The binder covers a surface of a bacterial lipoyl-binding domain-containing protein made up of short strands and the loops between them, with exposed methionines, aliphatic side chains and a glycine-rich turn. The binder is a nanobody (VHH), and residues are numbered sequentially along each chain, not by an antibody scheme.

Target sequence: MPGVIVEVRVEPGQEVAKGDILLILEAMKMQNEIRAADAGVVSAVHVAAHDTVGGGDKLVEFAPAAAAEE

Starting binder sequence: QVQLQESGGGLVQAGGSLRLSCAASGNTSGINTMGWYRQAPGKEREFVASINEDGSTYYADSVKGRFTISRDNAKNTVYLQMNSLKPEDTAVYYCAVEEGVTGSYYYFSFYWGQGTQVTVSS

Predicted complex (target, then binder):
Amino acid sequence: MPGVIVEVRVEPGQEVAKGDILLILEAMKMQNEIRAADAGVVSAVHVAAHDTVGGGDKLVEFAPAAAAEE
Amino acid sequence: QVQLQESGGGLVQAGGSLRLSCAASGNTSGINTMGWYRQAPGKEREFVASINEDGSTYYADSVKGRFTISRDNAKNTVYLQMNSLKPEDTAVYYCAVEEGVTGSYYYFSFYWGQGTQVTVSS
């Protein structure tokens, strides 16, 4: 069953914090805010508003984790 | 991976009631929306009802007022209470789950159950 991208709230190079909205996705007649699970940097966005997406489709890519903590 | 198992289907007389259950197992922490679809012989699979994590629901017009969707987040289980059943409700009922998986990517993931038969006799 496909989903539909309603809105994209991030772009490549953008820093995000945990909980920031990445995009709005419609699936099963419900709109859901898709939020960052952790802080990070967006390295790629594979979708645009109004795109239809299927299972396994990549939506947002994040840069690899930075240096280790103390 | 999420695995879905439906139960509660069967044969019932028109006007009767059934309660379907669907338990999700596996990596269930990313489940956003759970729902039900149905497919009658010779027809396309159609949406019945959905419920998101915060309890918001949406129903197809053909079932509003007769069917109630609910979920138990602790058990990762979605339910469909079907009242005032009609012969037109006869179908295989499929559980569906939408999940977001995070890591280096956010993915759209969608899972179907095996289906449970509901037959409503006149």

All structures and outcomes described here are computational predictions, and none is an experimental measurement. Each variant is built on and compared with the baseline, the best design so far, and its mutations are kept only if it becomes the new baseline. Mutations always refer to the binder.

The first variant carries V101F, at a CDR3 position with no steady target contact. Predicted binding is essentially unchanged. The phenylalanine finds no lasting partner either, so its extra hydrophobic surface apparently goes unused.

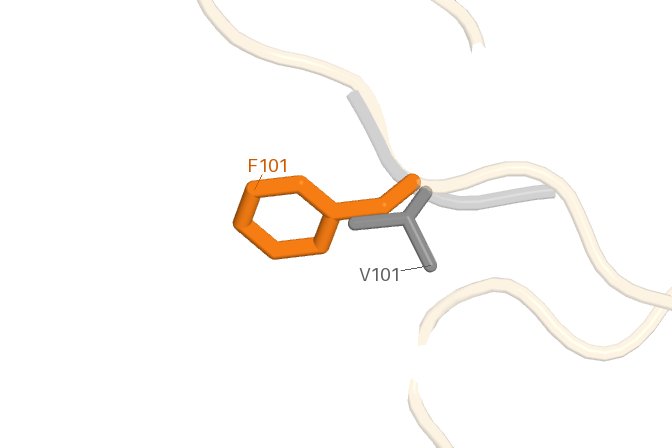
V101F is shown with no target residue near enough to draw; close-ups color old side chains gray, new ones orange and target residues blue. Dashes in these pictures mark polar contacts in a single prediction; a bond that most other predictions lack is treated as absent in the text.

The next variant combines G35S, Y58Q and F110T. Binder Gly35 grazes target Met28, Tyr58 rests on target Lys29, and Phe110 lies against target Met1 and Met28. Predicted binding is much weaker, and no reliable pose emerges. Trading two aromatic rings for smaller polar groups may remove needed nonpolar cover.

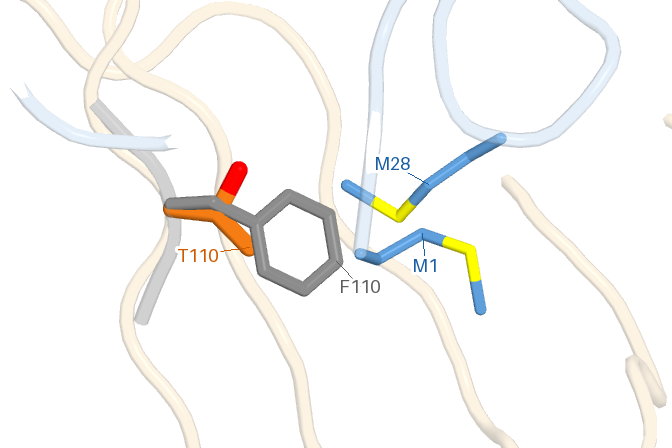
F110T is overlaid on the baseline pose beside target Met1 and Met28.

S50R, T102Q and F110Q follow. Binder Ser50 touches target Met28 and hydrogen-bonds to its backbone, Thr102 meets target Ala37, and Phe110 covers both target Met1 and Met28. The set is predicted to destabilize the complex severely, leaving the binding mode uncertain. Arginine may be too long for the serine's site, and glutamine is a poor partner for methionines.

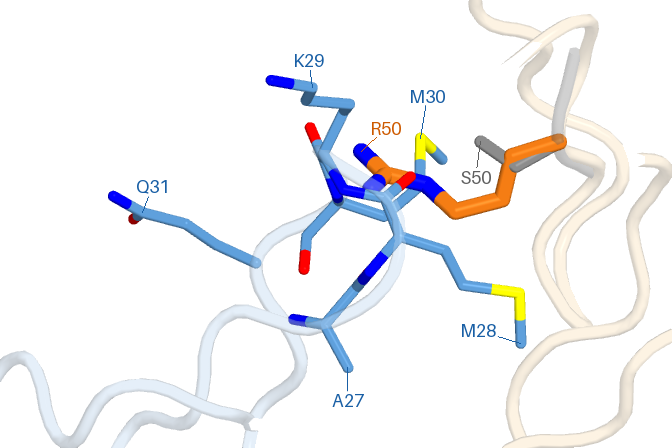
S50R is overlaid on the baseline pose near target Ala27 through Gln31.

T33W and Y105W replace a threonine that contacts target Met28 and hydrogen-bonds to target Asn32, and a tyrosine that lies along target Lys58 and Glu61, hydrogen-bonding to the latter. This variant comes out far behind in the prediction. Without a dependable pose, crowding by either indole ring is only a possible explanation.

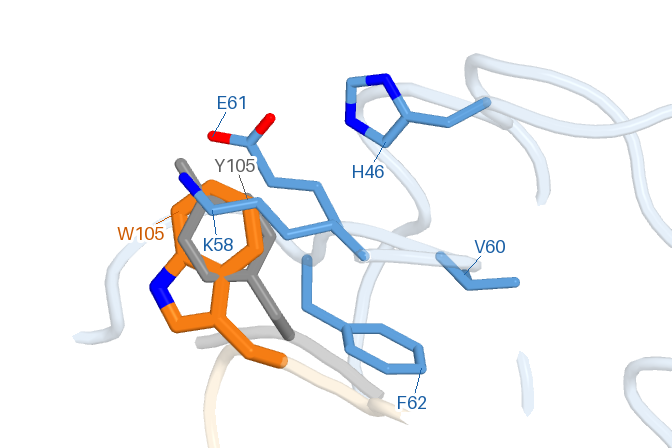
Y105W is shown with target Lys58, Val60, Glu61 and Phe62.

S50F, T57Q, Y106F and F108Y are tested together. Binder Ser50 bonds to target Met28, and Thr57 skims target Met30. Tyr106 contacts target Ile34 and Leu59, while Phe108 fills a hollow lined by target Pro2, Gly3, Leu25, Ala27, Val53, Gly54, Gly55 and Leu59. Both aromatic residues also form backbone hydrogen bonds with the target. Predicted binding is far weaker, with no credible pose. S50F is the most drastic change, replacing a hydrogen-bonding hydroxyl with a ring, but its effect is not isolated.

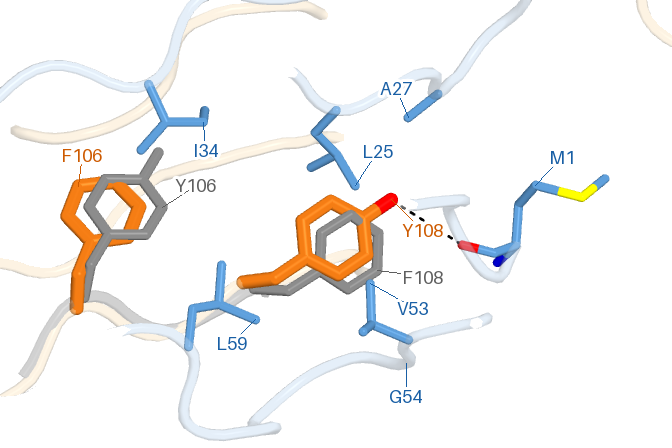
F108Y and Y106F are shown among target Met1, Leu25, Ile34, Val53 and Leu59.

Another variant joins T57V, Y58R, G103L and S104V. In CDR2, Thr57 grazes target Met30 and Tyr58 rests on target Lys29. In CDR3, Gly103 brushes target Phe62 and Ser104 pairs with its backbone. The variant falls behind in the prediction and lacks a reliable pose. Arginine beside a lysine may be repelled, and losing the glycine may restrict the loop.

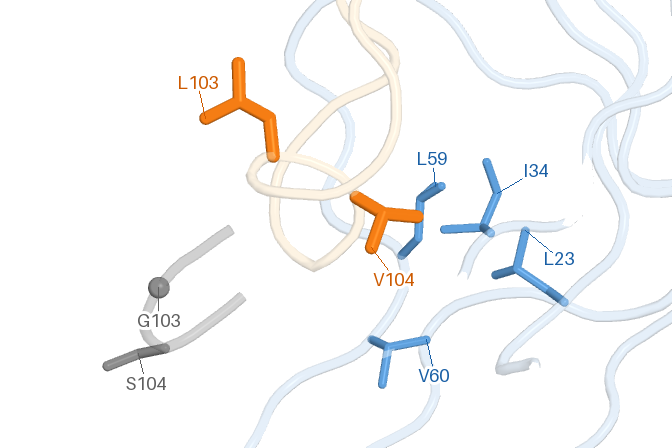
S104V and G103L are overlaid on the baseline pose near target Ile34, Leu59 and Val60.

Y107W and F108Y alter a tyrosine resting on target Lys58 and the phenylalanine in the hollow. The prediction puts this variant level with the baseline. Binder Trp107 adds contact with target Gly56, and Tyr108 hydrogen-bonds to the backbone of target Met1 and Gly3 but loses Ala27. The new bonds may merely offset the cost of burying a hydroxyl.

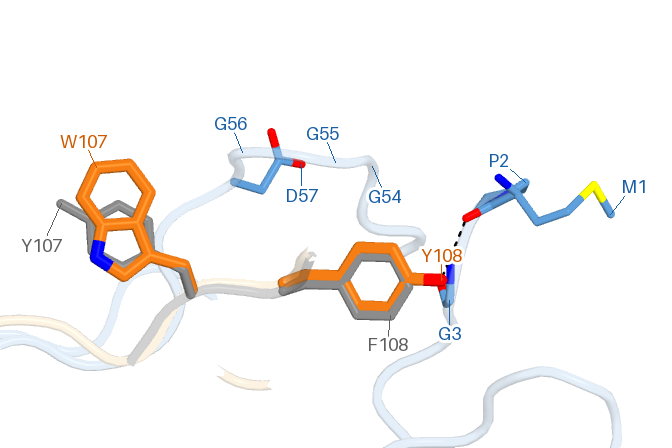
F108Y and Y107W are shown with target Met1 through Gly3 and Gly54 through Asp57.

S50V, Y105R, Y107K and F108T change the serine bonded to target Met28, both tyrosines on target Lys58, and the ring in the hollow. Together they are predicted to destabilize the complex greatly, and the pose is unresolved. Threonine probably underfills the hollow, while two positive charges arrive near the target lysine.

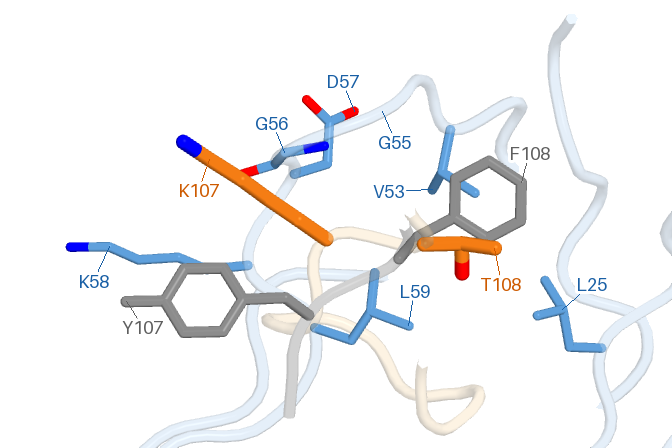
F108T and Y107K are overlaid on the baseline pose near target Leu25, Val53, Lys58 and Leu59.

G35R, S56Y and S104I affect two residues that lightly touch target Met28 and Met30, respectively, and the serine paired with the backbone of target Phe62. Predicted binding is again much weaker, with no trustworthy pose. Arginine may not fit where glycine sits, although all three mutations add bulk.

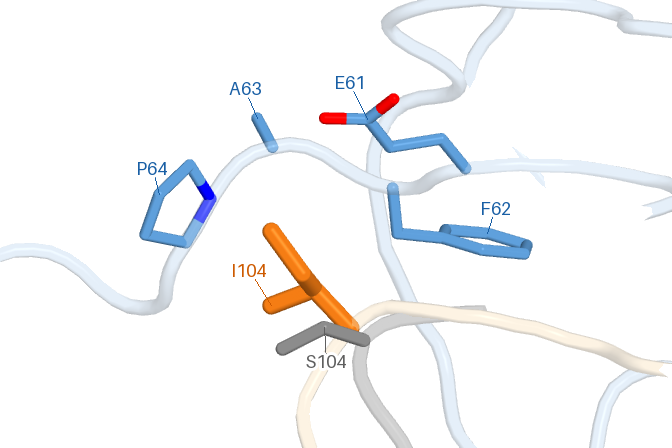
S104I is shown beside target Glu61 through Pro64.

N32S shortens a CDR1 residue that only brushes target Ile34. It is predicted to stabilize the complex and becomes the baseline. The serine has no steady contact, but the hydrogen bond to target Asn32 passes from binder Thr33 to Glu98. Binder Tyr107 gains target Gly56, while Ser104 loses its backbone bond and Tyr105 leaves target Lys58. The benefit seems indirect, and these shifts do not clearly explain it.

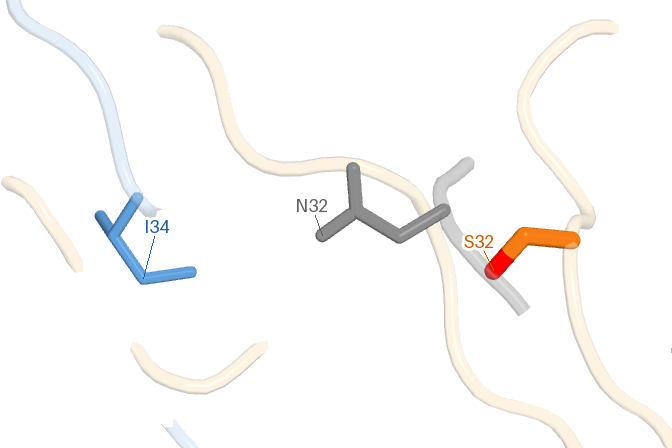
N32S is shown next to target Ile34.

T57S, E98R and Y105V come next. Binder Thr57 skims target Met30, Glu98 hydrogen-bonds to target Asn32, and Tyr105 now only grazes target Val60. The variant comes out ahead in the prediction, and all three mutations are kept. Binder Arg98 retains the hydrogen bond and also lies against the asparagine, Val105 contacts target Lys58 and Glu61, and Ser57 remains marginal. Binder Ser104 regains its backbone bond, suggesting that CDR3 sits better against the target strand.

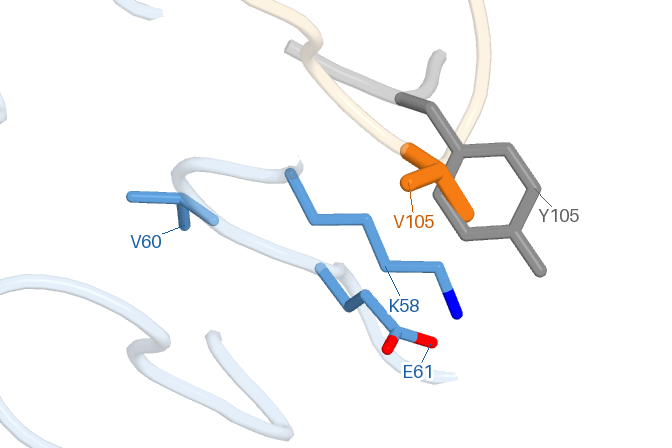
Y105V is shown with target Lys58, Val60 and Glu61.

S104R and Y107S replace that backbone-bonded serine and the tyrosine on target Lys58. Predicted binding is stronger, making this the baseline. Binder Arg104 keeps the pairing with target Phe62, adds another bond to its backbone, reaches target Pro64 and forms a salt bridge with target Glu61. Ser107 makes only light contacts, so the arginine is the likelier contributor.

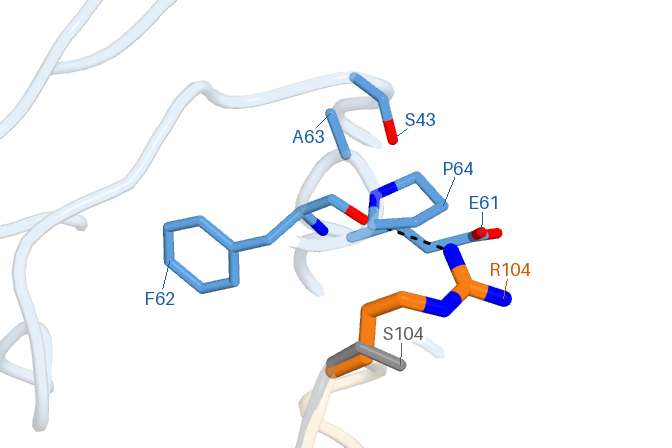
S104R is shown with target Ser43 and Glu61 through Pro64.

S57P and S109E change one serine that grazes target Met30 and another with no steady partner. Predicted binding stays about the same, and neither mutation is kept. The proline remains peripheral and the glutamate unengaged, consistent with the flat result.

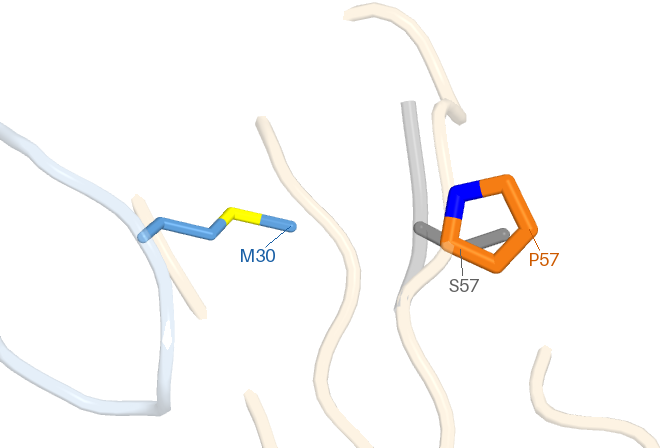
S57P is shown near target Met30.

T33I, Y106K and F108L involve the threonine on target Met28, the ring in the hollow, and binder Tyr106, which now contacts target Leu22 and Phe62 and hydrogen-bonds to the backbone of target Ala37. The prediction places this variant far behind, without a settled pose. Removing both rings, with a charge introduced among hydrophobic residues, probably undermines the CDR3 anchor.

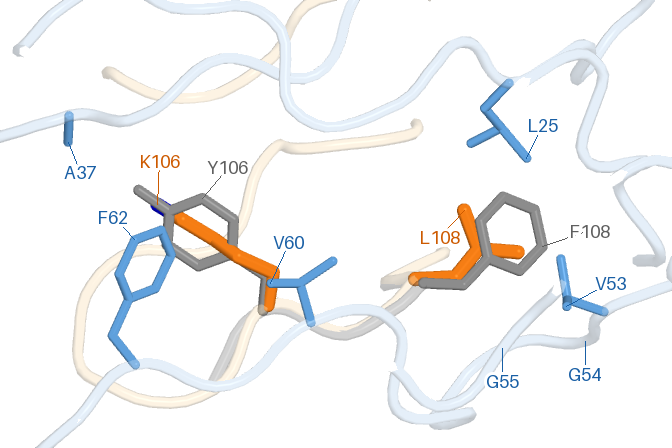
F108L and Y106K are shown among target Leu25, Ala37, Val53, Val60 and Phe62.

T33V, R98L, S109E and F110I are then combined. Binder Thr33 touches target Met28, Arg98 contacts target Leu25 and Asn32, Ser109 is free, and Phe110 lies on target Pro2 and Met28. The set is predicted to stabilize the complex and is carried forward. Binder Val33 spans target Met28 and Met30, Leu98 gives up the arginine's hydrogen bond but contacts target Ala27 and Asn32, and Ile110 meets target Met1. Glu109 now touches target Gly55 and hydrogen-bonds to the backbone of Gly56. Aliphatic side chains plausibly suit this methionine-rich surface, though no single mutation can be credited.

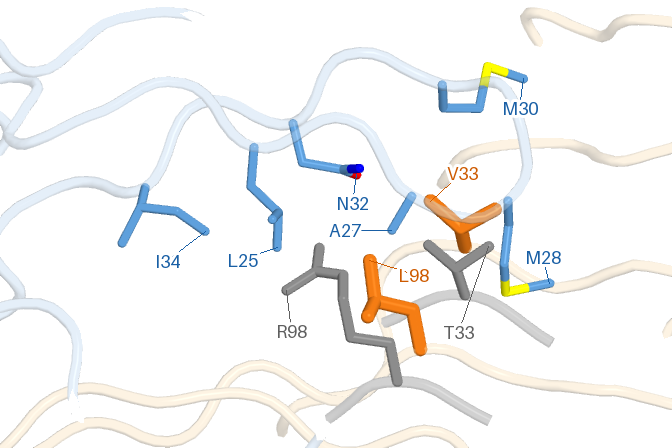
R98L and T33V are shown with target Ala27, Met28, Met30 and Asn32.

G100I and T102S change a glycine with no steady contact and the threonine on target Ala37. Predicted binding is stronger, and the baseline takes both. Binder Ile100 and Tyr106 now press on target Ile34, and binder Ser32 hydrogen-bonds to target Asn32, while Ser102 only skims the alanine. Covering the target isoleucine is a likely source of the gain.

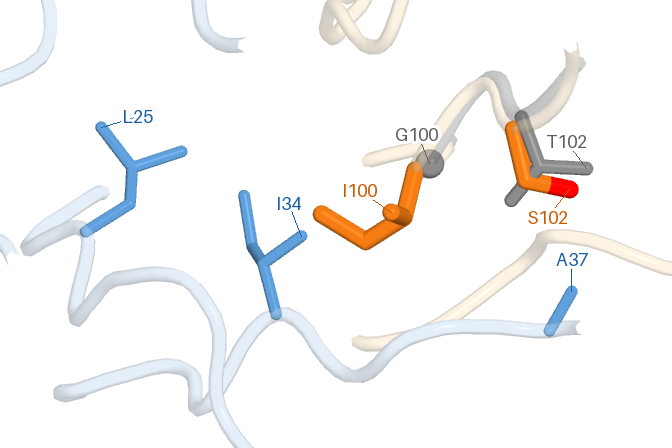
T102S and G100I are shown with target Leu25, Ile34 and Ala37.

L98K, I100F and F108W replace the leucine on target Ala27 and Asn32, the isoleucine on target Ile34, and the ring in the hollow. This combination is predicted to destabilize the complex. Yet binder Lys98 hydrogen-bonds to target Asn32 and the backbone of Ala27 and Met30, and both new rings touch more of the target. Binder Ser32 loses its hydrogen bond. The added contacts do not explain the result, although a partly buried charge or crowding could.

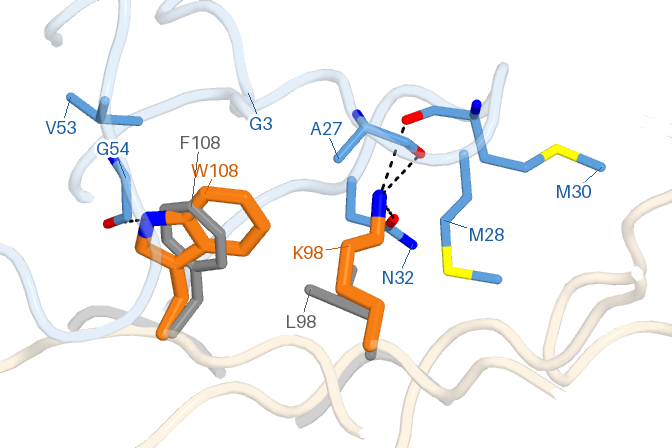
F108W and L98K are shown with target Gly3, Ala27, Met30, Asn32 and Val53.

S50A, A96Y, V105S and E109D alter the two residues at target Met28, the valine on target Lys58 and Glu61, and the glutamate bonded to target Gly56. Predicted binding is much weaker. Binder Ala50 loses the hydrogen bond to the Met28 backbone, Tyr96 makes one instead, and Val33 loses that methionine. Ser105 and Asp109 hardly reach their partners, so several weakened contacts probably add up.

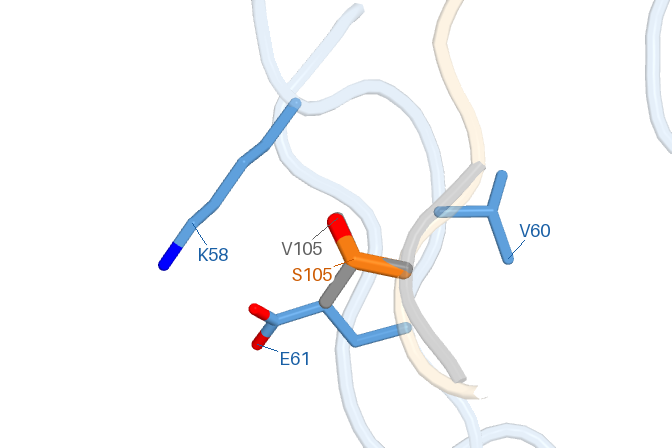
V105S is shown with target Lys58, Val60 and Glu61.

The best design is the baseline established by G100I and T102S, which also carries N32S, T33V, T57S, E98L, S104R, Y105V, Y107S, S109E and F110I. It comes out far ahead of the starting binder in the prediction, with a confidently modelled interface.

Final binder sequence: QVQLQESGGGLVQAGGSLRLSCAASGNTSGISVMGWYRQAPGKEREFVASINEDGSSYYADSVKGRFTISRDNAKNTVYLQMNSLKPEDTAVYYCAVLEIVSGRVYSFEIYWGQGTQVTVSS

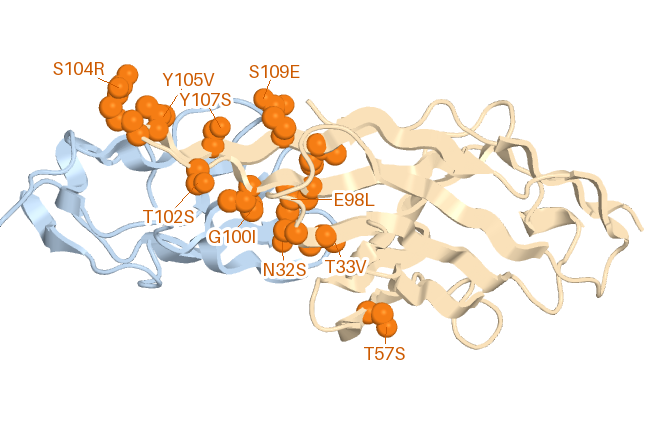
The final complex is shown with the target pale blue, the binder pale orange and side chains that differ from the start as orange spheres.

The predictions favor a CDR3 that pairs its backbone with target Gly56, Leu59, Val60 and Phe62 and anchors itself with two aromatic rings: binder Tyr106 against target Leu22, Ile34 and Phe62, and Phe108 beside target Leu25 and Val53. They favor moderate aliphatic side chains at binder positions 33, 98, 100, 105 and 110, covering target Met28, Met30, Ala27, Ile34, the Lys58 and Glu61 side chains, and Met1. The preferred polar residues are serine at binder positions 32 and 50, glutamate at 109 and arginine at 104, although its salt bridge is not a steady feature of the final model.

Changes to avoid include replacing binder Ser50, Gly35 or Tyr58, placing polar residues at 110, and removing the rings at 106 and 108. Each occurs only in variants with weaker predicted binding, but always alongside other mutations, so the individual costs remain uncertain.